Side-chain preferences of a minibinder against a DUF4124 domain-containing protein

The surface that the binder covers is formed by helices and an adjoining loop of a DUF4124 domain-containing protein from Gammaproteobacteria, and it mixes charged and polar side chains with small nonpolar patches. The binder is a 63-residue minibinder built from two helices. Each mutant in this ranked series is made from, and compared with, the best design up to that point, called the current lead. All structures and outcomes come from computation, and none has been measured in an experiment.

Target sequence: MCIRDSPLPPSTPAPTIQQKPADPEQKAIDDKVKQQVAKEEAERKQFCEETRNNLAQLKNNPRVRVDEGKGELRRLGEEERQERIAKAEKAIQENCR

Starting binder sequence: SSPAEQIEDLQNAIDGVNLLTNEIIAKNKGKKKGKRIVRQVYRRAARQIRRYQRKIRRLQRQL

This is the structural model for those sequences.
Amino acid sequence: MCIRDSPLPPSTPAPTIQQKPADPEQKAIDDKVKQQVAKEEAERKQFCEETRNNLAQLKNNPRVRVDEGKGELRRLGEEERQERIAKAEKAIQENCR
Amino acid sequence: SSPAEQIEDLQNAIDGVNLLTNEIIAKNKGKKKGKRIVRQVYRRAARQIRRYQRKIRRLQRQL
Repeated sequence: MCIRDSPLPPSTPAPTIQQKPADPEQKAIDDKVKQQVAKEEAERKQFCEETRNNLAQLKNNPRVRVDEGKGELRRLGEEERQERIAKAEKAIQENCR
Repeated sequence: SSPAEQIEDLQNAIDGVNLLTNEIIAKNKGKKKGKRIVRQVYRRAARQIRRYQRKIRRLQRQL
């Protein structure tokens, strides 16, 4: 039961020595910064997971069909598909190492 | 078109729902009303996928 990317457990910070604030106002600021950093990391991990899934779907299914809002399905064009693949690959390289 | 072809088209449409949903989510993360939009998009995607899956099951009975 290894929930590595689950958002609830804050297990990652344990190896890093957390600075203890000298006063309550500094502690409150440090706590807000830690919360904001954790939130941003979780959002990035979710973005990476979703982008990798999109990339796999685009590469594995050249016949993807989309609903453009009228209930009509059309096949995603090959140029359009390749453009989305390139964008996903770039986003992964830039954000997801 | 045949029931088998319609099933394949619906399976490809489910892939399209997931693709577009993830793009909308990525576009709206961190934005002022992004959480609400993301929740609404997930709900809409789930309903549409269930609708397509029901159609696939009906078509499979015709085979």

In the starting model, the early turns of the binder's first helix lie against the target loop around N61, R63 and R65, while later turns reach the target's helical residues F47, N54, L58 and R84.

The first mutant, K29L, alters the loop between the binder's helices, where the lysine only grazes target E43, Q46, F47 and E50. The mutation is predicted to boost binding, and this mutant becomes the current lead. The leucine rests against target F47 and N95, and a nonpolar side chain probably suits the aromatic ring better than a charged one. Contacts also shift along the first helix, with binder L19 trading target N54 for R84.

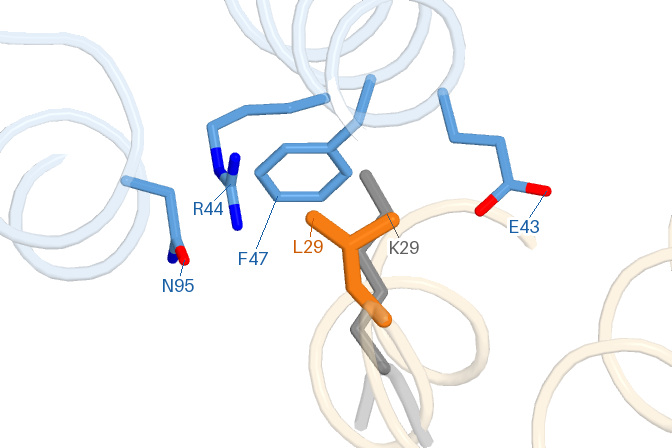
K29L with target E43, R44, F47 and N95, the old binder laid onto the new pose, showing the old side chain in gray, the new one in orange and target residues in blue. Each close-up shows one of several predicted models, with close polar atoms joined by dashes; the discussion ignores those that don't recur across predictions.

Binder N12, in the first helix, hydrogen-bonds to target N61 and the backbone of R63, lies against R63, V64 and R65, and pairs its backbone with that of R65. The N12W mutant comes out far behind in the prediction. It cannot be placed reliably on the target, plausibly because the indole is too large for this site and cannot reproduce the amide's hydrogen bonds.

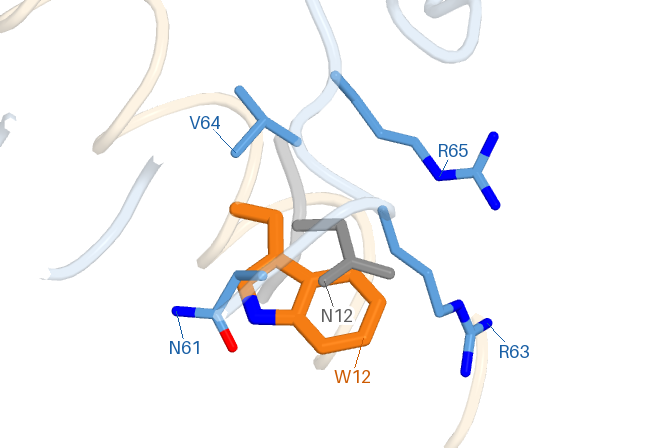
N12W beside target N61, R63, V64 and R65.

N12S puts a small polar residue in place of the same loop-bound asparagine. This is predicted to diminish binding greatly. Serine keeps the hydrogen bond to target N61 and the backbone pairing with R65, but loses both the bond and the packing at R63. Excess bulk therefore cannot be the only problem at this position, and reaching the target backbone at R63 appears to matter.

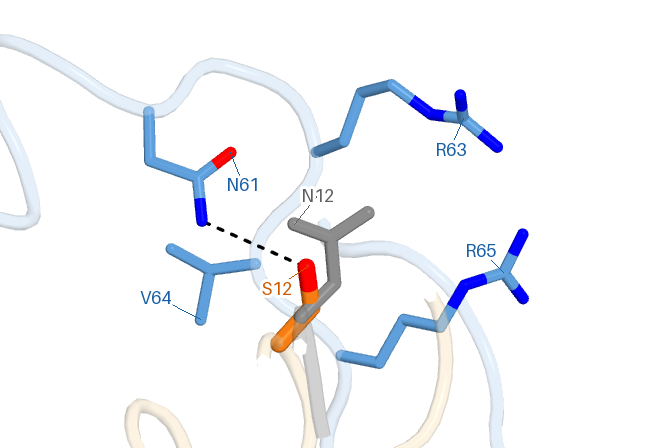
N12S beside target N61, R63, V64 and R65.

Further along the first helix, E23R reverses the charge of a glutamate that leans on target R84 and forms a salt bridge with it. The prediction puts the mutant far behind the current lead. No dependable binding arrangement emerges, as might be expected when attraction gives way to repulsion between arginines.

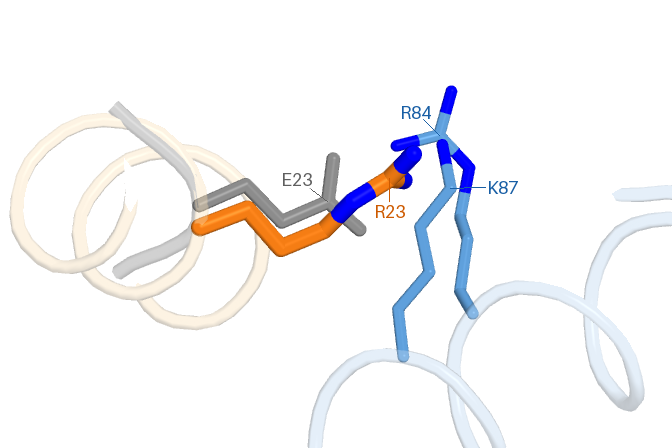
E23R with target R84 and K87, the mutant laid onto the earlier design's pose.

G16A+Y52W enlarges a residue in each helix. Binder G16 sits at the fringe of target V64, R65 and V66, and binder Y52 brushes target D67 and L73. Together the mutations are predicted to diminish binding sharply, and the binder's position becomes uncertain. There may be little room for added bulk beside the target loop, but the effect cannot be assigned to either mutation.

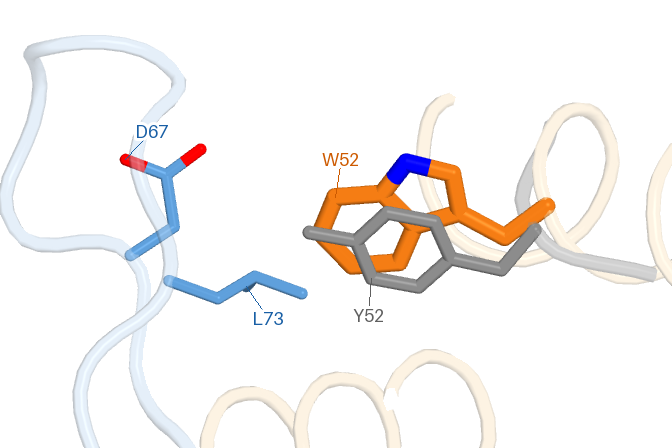
Y52W with target D67 and L73, the mutant superimposed on the earlier design's pose.

In N12Q+Y42T, the binder amide that bonds to target N61 and R63 grows by a methylene group, and threonine replaces a second-helix tyrosine that contacts and hydrogen-bonds to target E50. This pair falls far behind in the prediction and yields no trustworthy complex. Glutamine may overshoot the partners that asparagine reaches, although the loss of the tyrosine could also contribute.

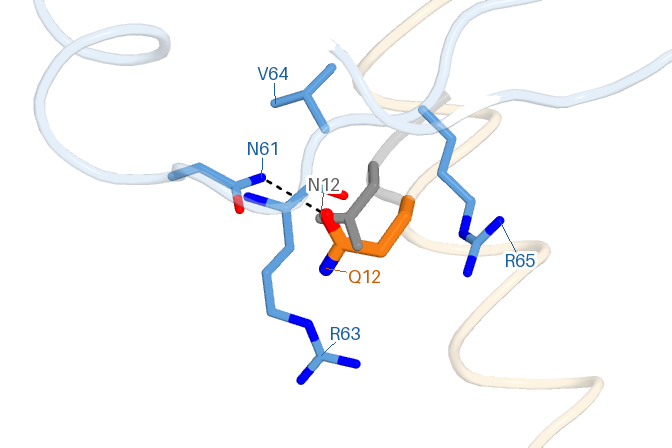
N12Q with target N61, R63, V64 and R65.

E8F changes a first-helix glutamate that forms a salt bridge with target R63 in the starting model but only skims it in the current lead. The mutation is predicted to diminish binding severely, leaving no well-defined pose. So light a contact does not explain so large an effect, though a negative charge may help at a distance near the loop's arginines.

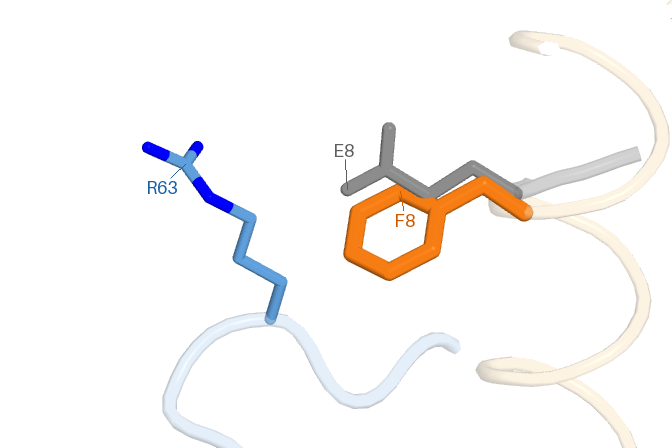
E8F next to target R63.

E23Q preserves the approximate shape of the binder glutamate paired with target R84 while removing its charge. The mutant comes out far behind in the prediction. Glutamine still lies against R84 but makes no salt bridge, and a new hydrogen bond from binder Y52 to target D67 does not compensate. Taken with E23R, this suggests that the negative charge itself is needed.

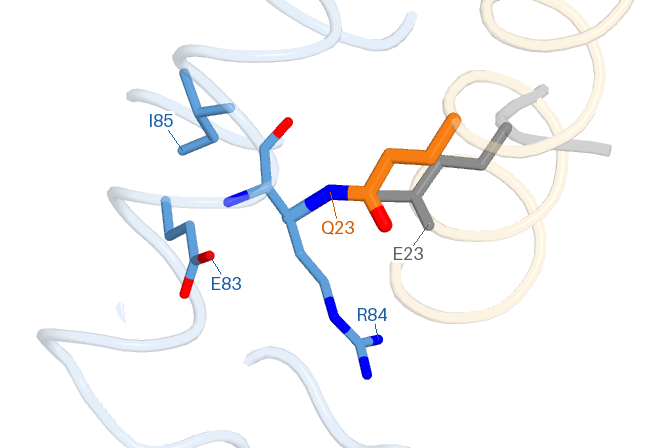
E23Q with target E83, R84 and I85.

With Y52R, arginine replaces the binder tyrosine that lightly touches target D67 and L73. The change is predicted to diminish binding. The arginine does form a salt bridge with D67, so the contacts alone do not account for the result. An exposed ion pair may gain too little to offset the loss of the aromatic ring.

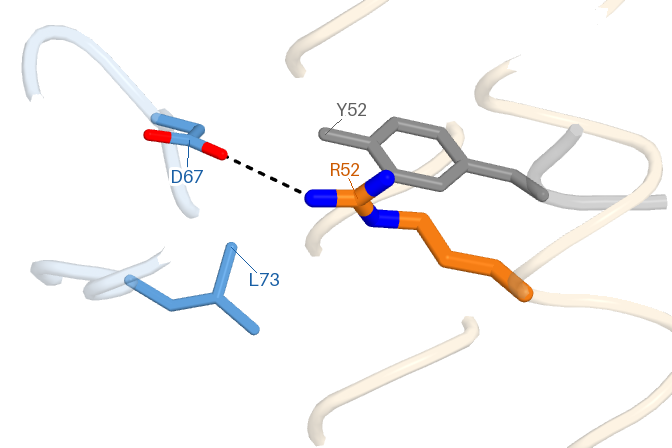
Y52R near target D67 and L73.

N12Y+Y52I places an aromatic ring where the binder asparagine bonds to the target loop, and a branched aliphatic residue where the tyrosine approaches target D67 and L73. In the prediction it lands far behind, without a reliable placement. Losing N12 could be enough, given the single mutants there, but the two effects are not separated.

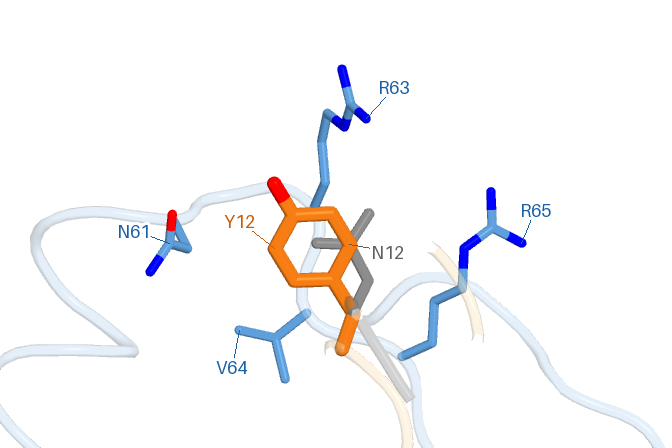
N12Y with target N61, R63, V64 and R65.

Near the end of the first helix, binder A26 sits against target F47. Exchanging it for glutamate, A26E, is predicted to diminish binding. The longer side chain retains F47 and reaches target A91, but it also brings a negative charge close to target E94. That repulsion probably outweighs the added packing.

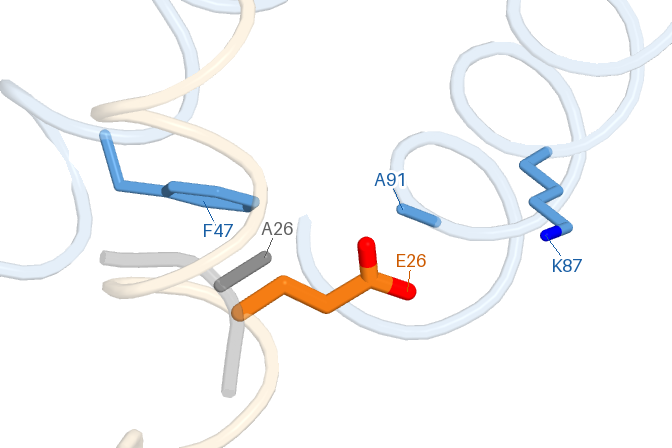
A26E among target F47, K87 and A91.

D9A trims a first-helix aspartate that lies along target R65 and forms a salt bridge with it. This mutant comes out far behind the current lead in the prediction, and its docking is unresolved. Alanine cannot pair with the arginine, which suggests that the salt bridge helps hold the binder on the loop.

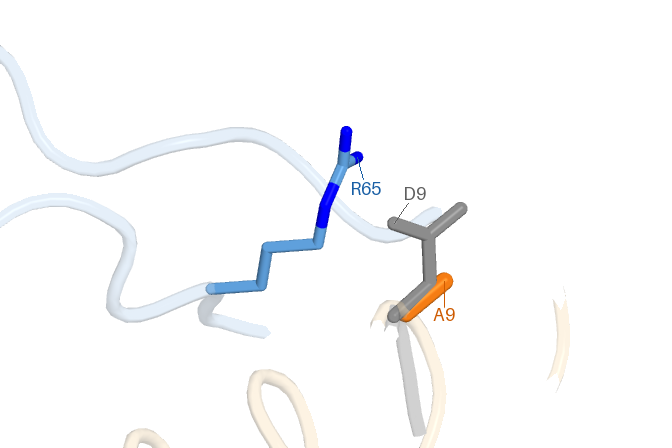
D9A with target R65, the mutant laid onto the earlier design's pose.

K35R+V38I makes conservative changes in the second helix, where binder K35 is near the like-charged target K39 and binder V38 has no persistent target contact. The pair is predicted to boost binding greatly and joins K29L in the current lead. R35 now lies against target K39 and E43, although the like charges remain close, and I38 reaches E43 as well. Elsewhere, binder N22 hydrogen-bonds to target N54 and binder E23 meets target K87. The larger side chains plausibly close a gap, but neither can be credited alone.

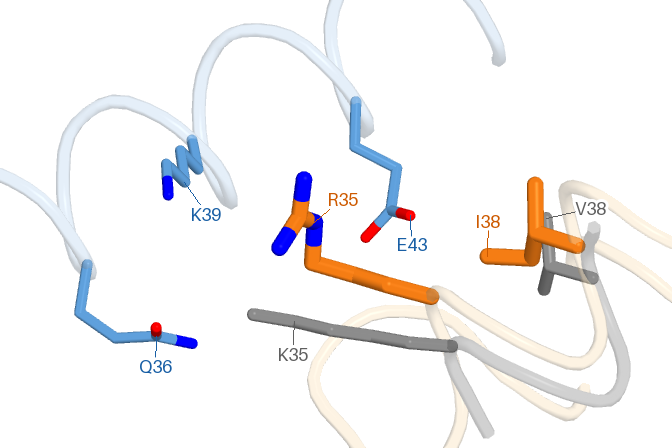
K35R+V38I with target Q36, K39 and E43.

D9E+R35K lengthens the binder acid paired with target R65 and restores lysine in place of the arginine lying on target K39 and E43. The prediction places it behind the current lead. E9 still touches R65 but loses the salt bridge, whereas K35 keeps the arginine's contacts. The contacts just gained by binder N22 and E23 also disappear. Poorer charge pairing at position 9 is a reasonable explanation, though this double mutant does not isolate it.

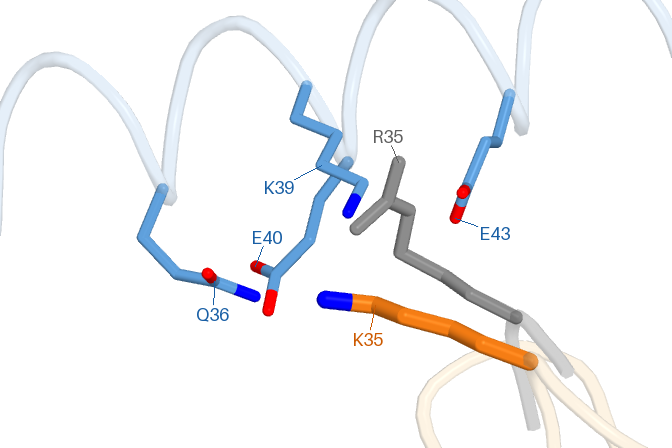
R35K with target Q36, K39, E40 and E43.

Y52V shrinks the binder tyrosine at the edge of target D67 and L73, and is predicted to diminish binding. Valine makes no lasting contact with the target, binder N12 loses its packing against target V64, and binder N22 its hydrogen bond to target N54. Since arginine also fares worse here, the tyrosine may support the binder's shape or seating indirectly.

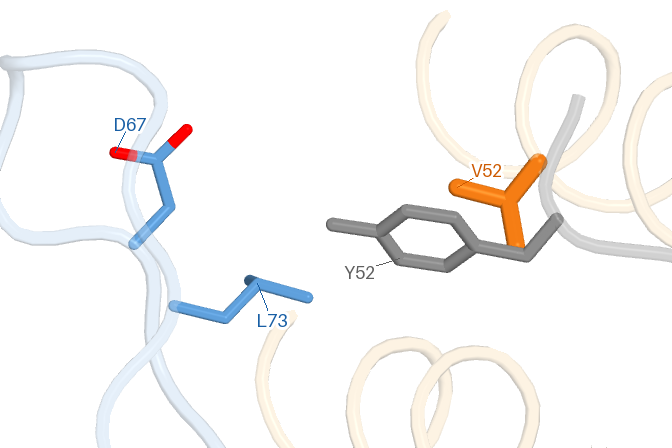
Y52V near target D67 and L73.

D9Y+R35N neutralizes both the binder aspartate paired with target R65 and the binder arginine beside target K39 and E43. It comes out far behind in the prediction, and no convincing complex is obtained. The result agrees with D9A in pointing to a need for the acid, though the shorter residue at position 35 may add to the loss.

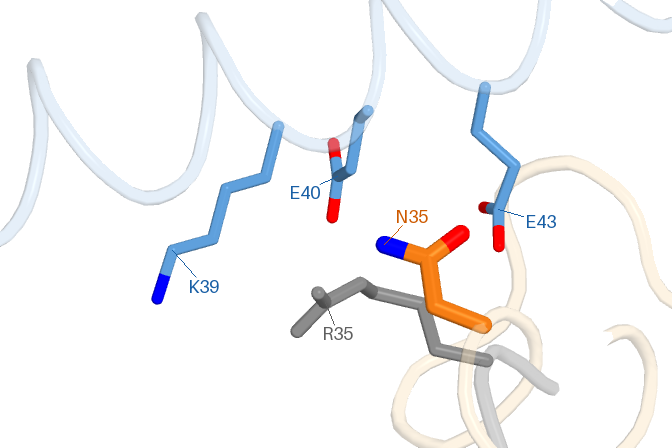
R35N with target K39, E40 and E43, the mutant superimposed on the earlier design's pose.

In the current lead, binder Y42 rests on target Q46 and E50 and hydrogen-bonds to E50. The Y42R mutant comes out ahead in the prediction and becomes the current lead. Arginine forms salt bridges with target E43 and E50, and both contacts and hydrogen-bonds to Q46. A long, positive side chain seems well matched to these acids, which line one face of a target helix.

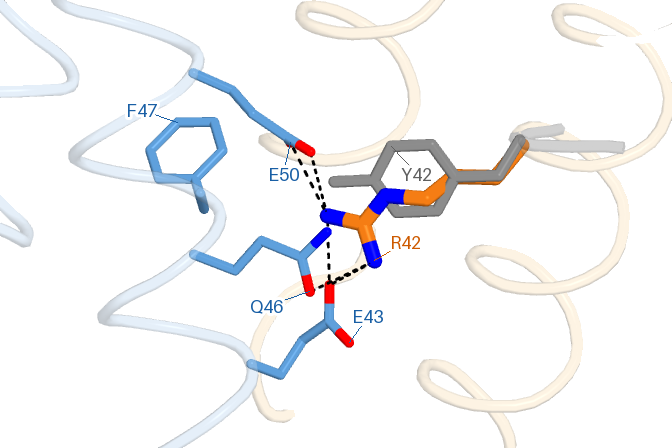
Y42R with target E43, Q46, F47 and E50.

E23K+R42L reverses the binder charge that now pairs with target R84 and K87, and substitutes leucine for the arginine engaging target E43, Q46 and E50. The combination is predicted to diminish binding greatly. The binder adopts a different pose, in which K23 only brushes target E40 and N95 and L42 has no stable partner. Lost charge complementarity is the likely cause, with the share of each mutation unknown.

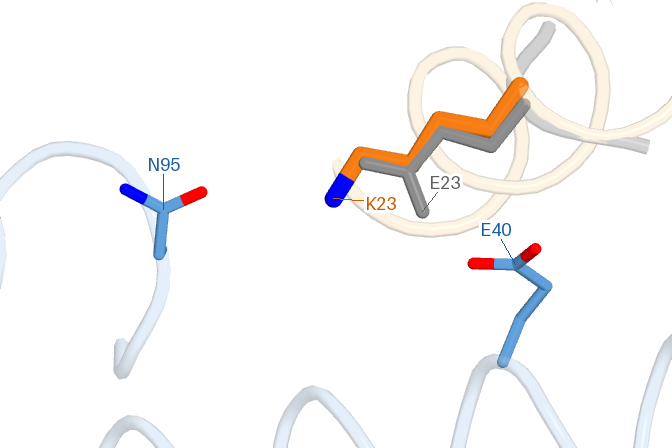
E23K with target E40 and N95, the old binder laid onto the new pose.

The best design overall is K29L+K35R+V38I+Y42R. It comes out far ahead of the starting binder in the prediction, and its interface is modelled with confidence.

Final binder sequence: SSPAEQIEDLQNAIDGVNLLTNEIIAKNLGKKKGRRIIRQVRRRAARQIRRYQRKIRRLQRQL

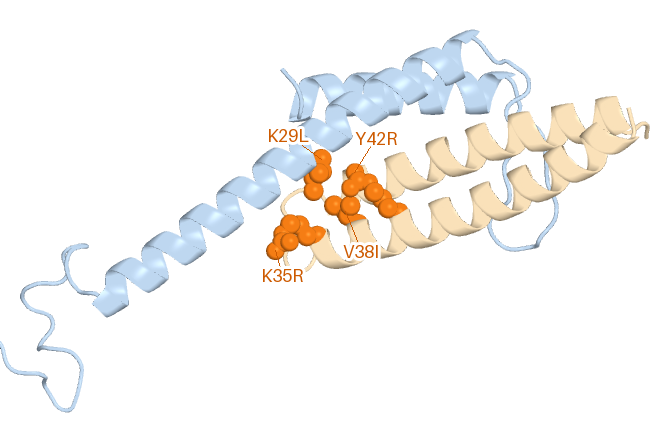
The whole final complex, with the target in pale blue, the binder in pale orange and the side chains that differ from the start as orange spheres.

Against this target, the predictions favor a first helix anchored by precisely matched polar residues. Binder position 12 calls for asparagine to hydrogen-bond to target N61 and the R63 backbone, position 9 for aspartate opposite target R65, and positions 8 and 23 for glutamate facing target R63 and the R84 and K87 pair, respectively. Binder A13, L19 and L20 supply nonpolar contacts in the model, although no mutant tests them. Around target F47, nonpolar residues are preferred, namely alanine at binder position 26 and leucine at 29. On the second helix, the predictions favor arginine at 42 between target E43 and E50, arginine at 35 together with isoleucine at 38, and tyrosine at 52. They argue against resizing binder N12, removing or reversing the charges that face the target's arginines, placing an acid near target E94, and assuming that a lightly contacting residue such as binder E8 or Y52 is free to change.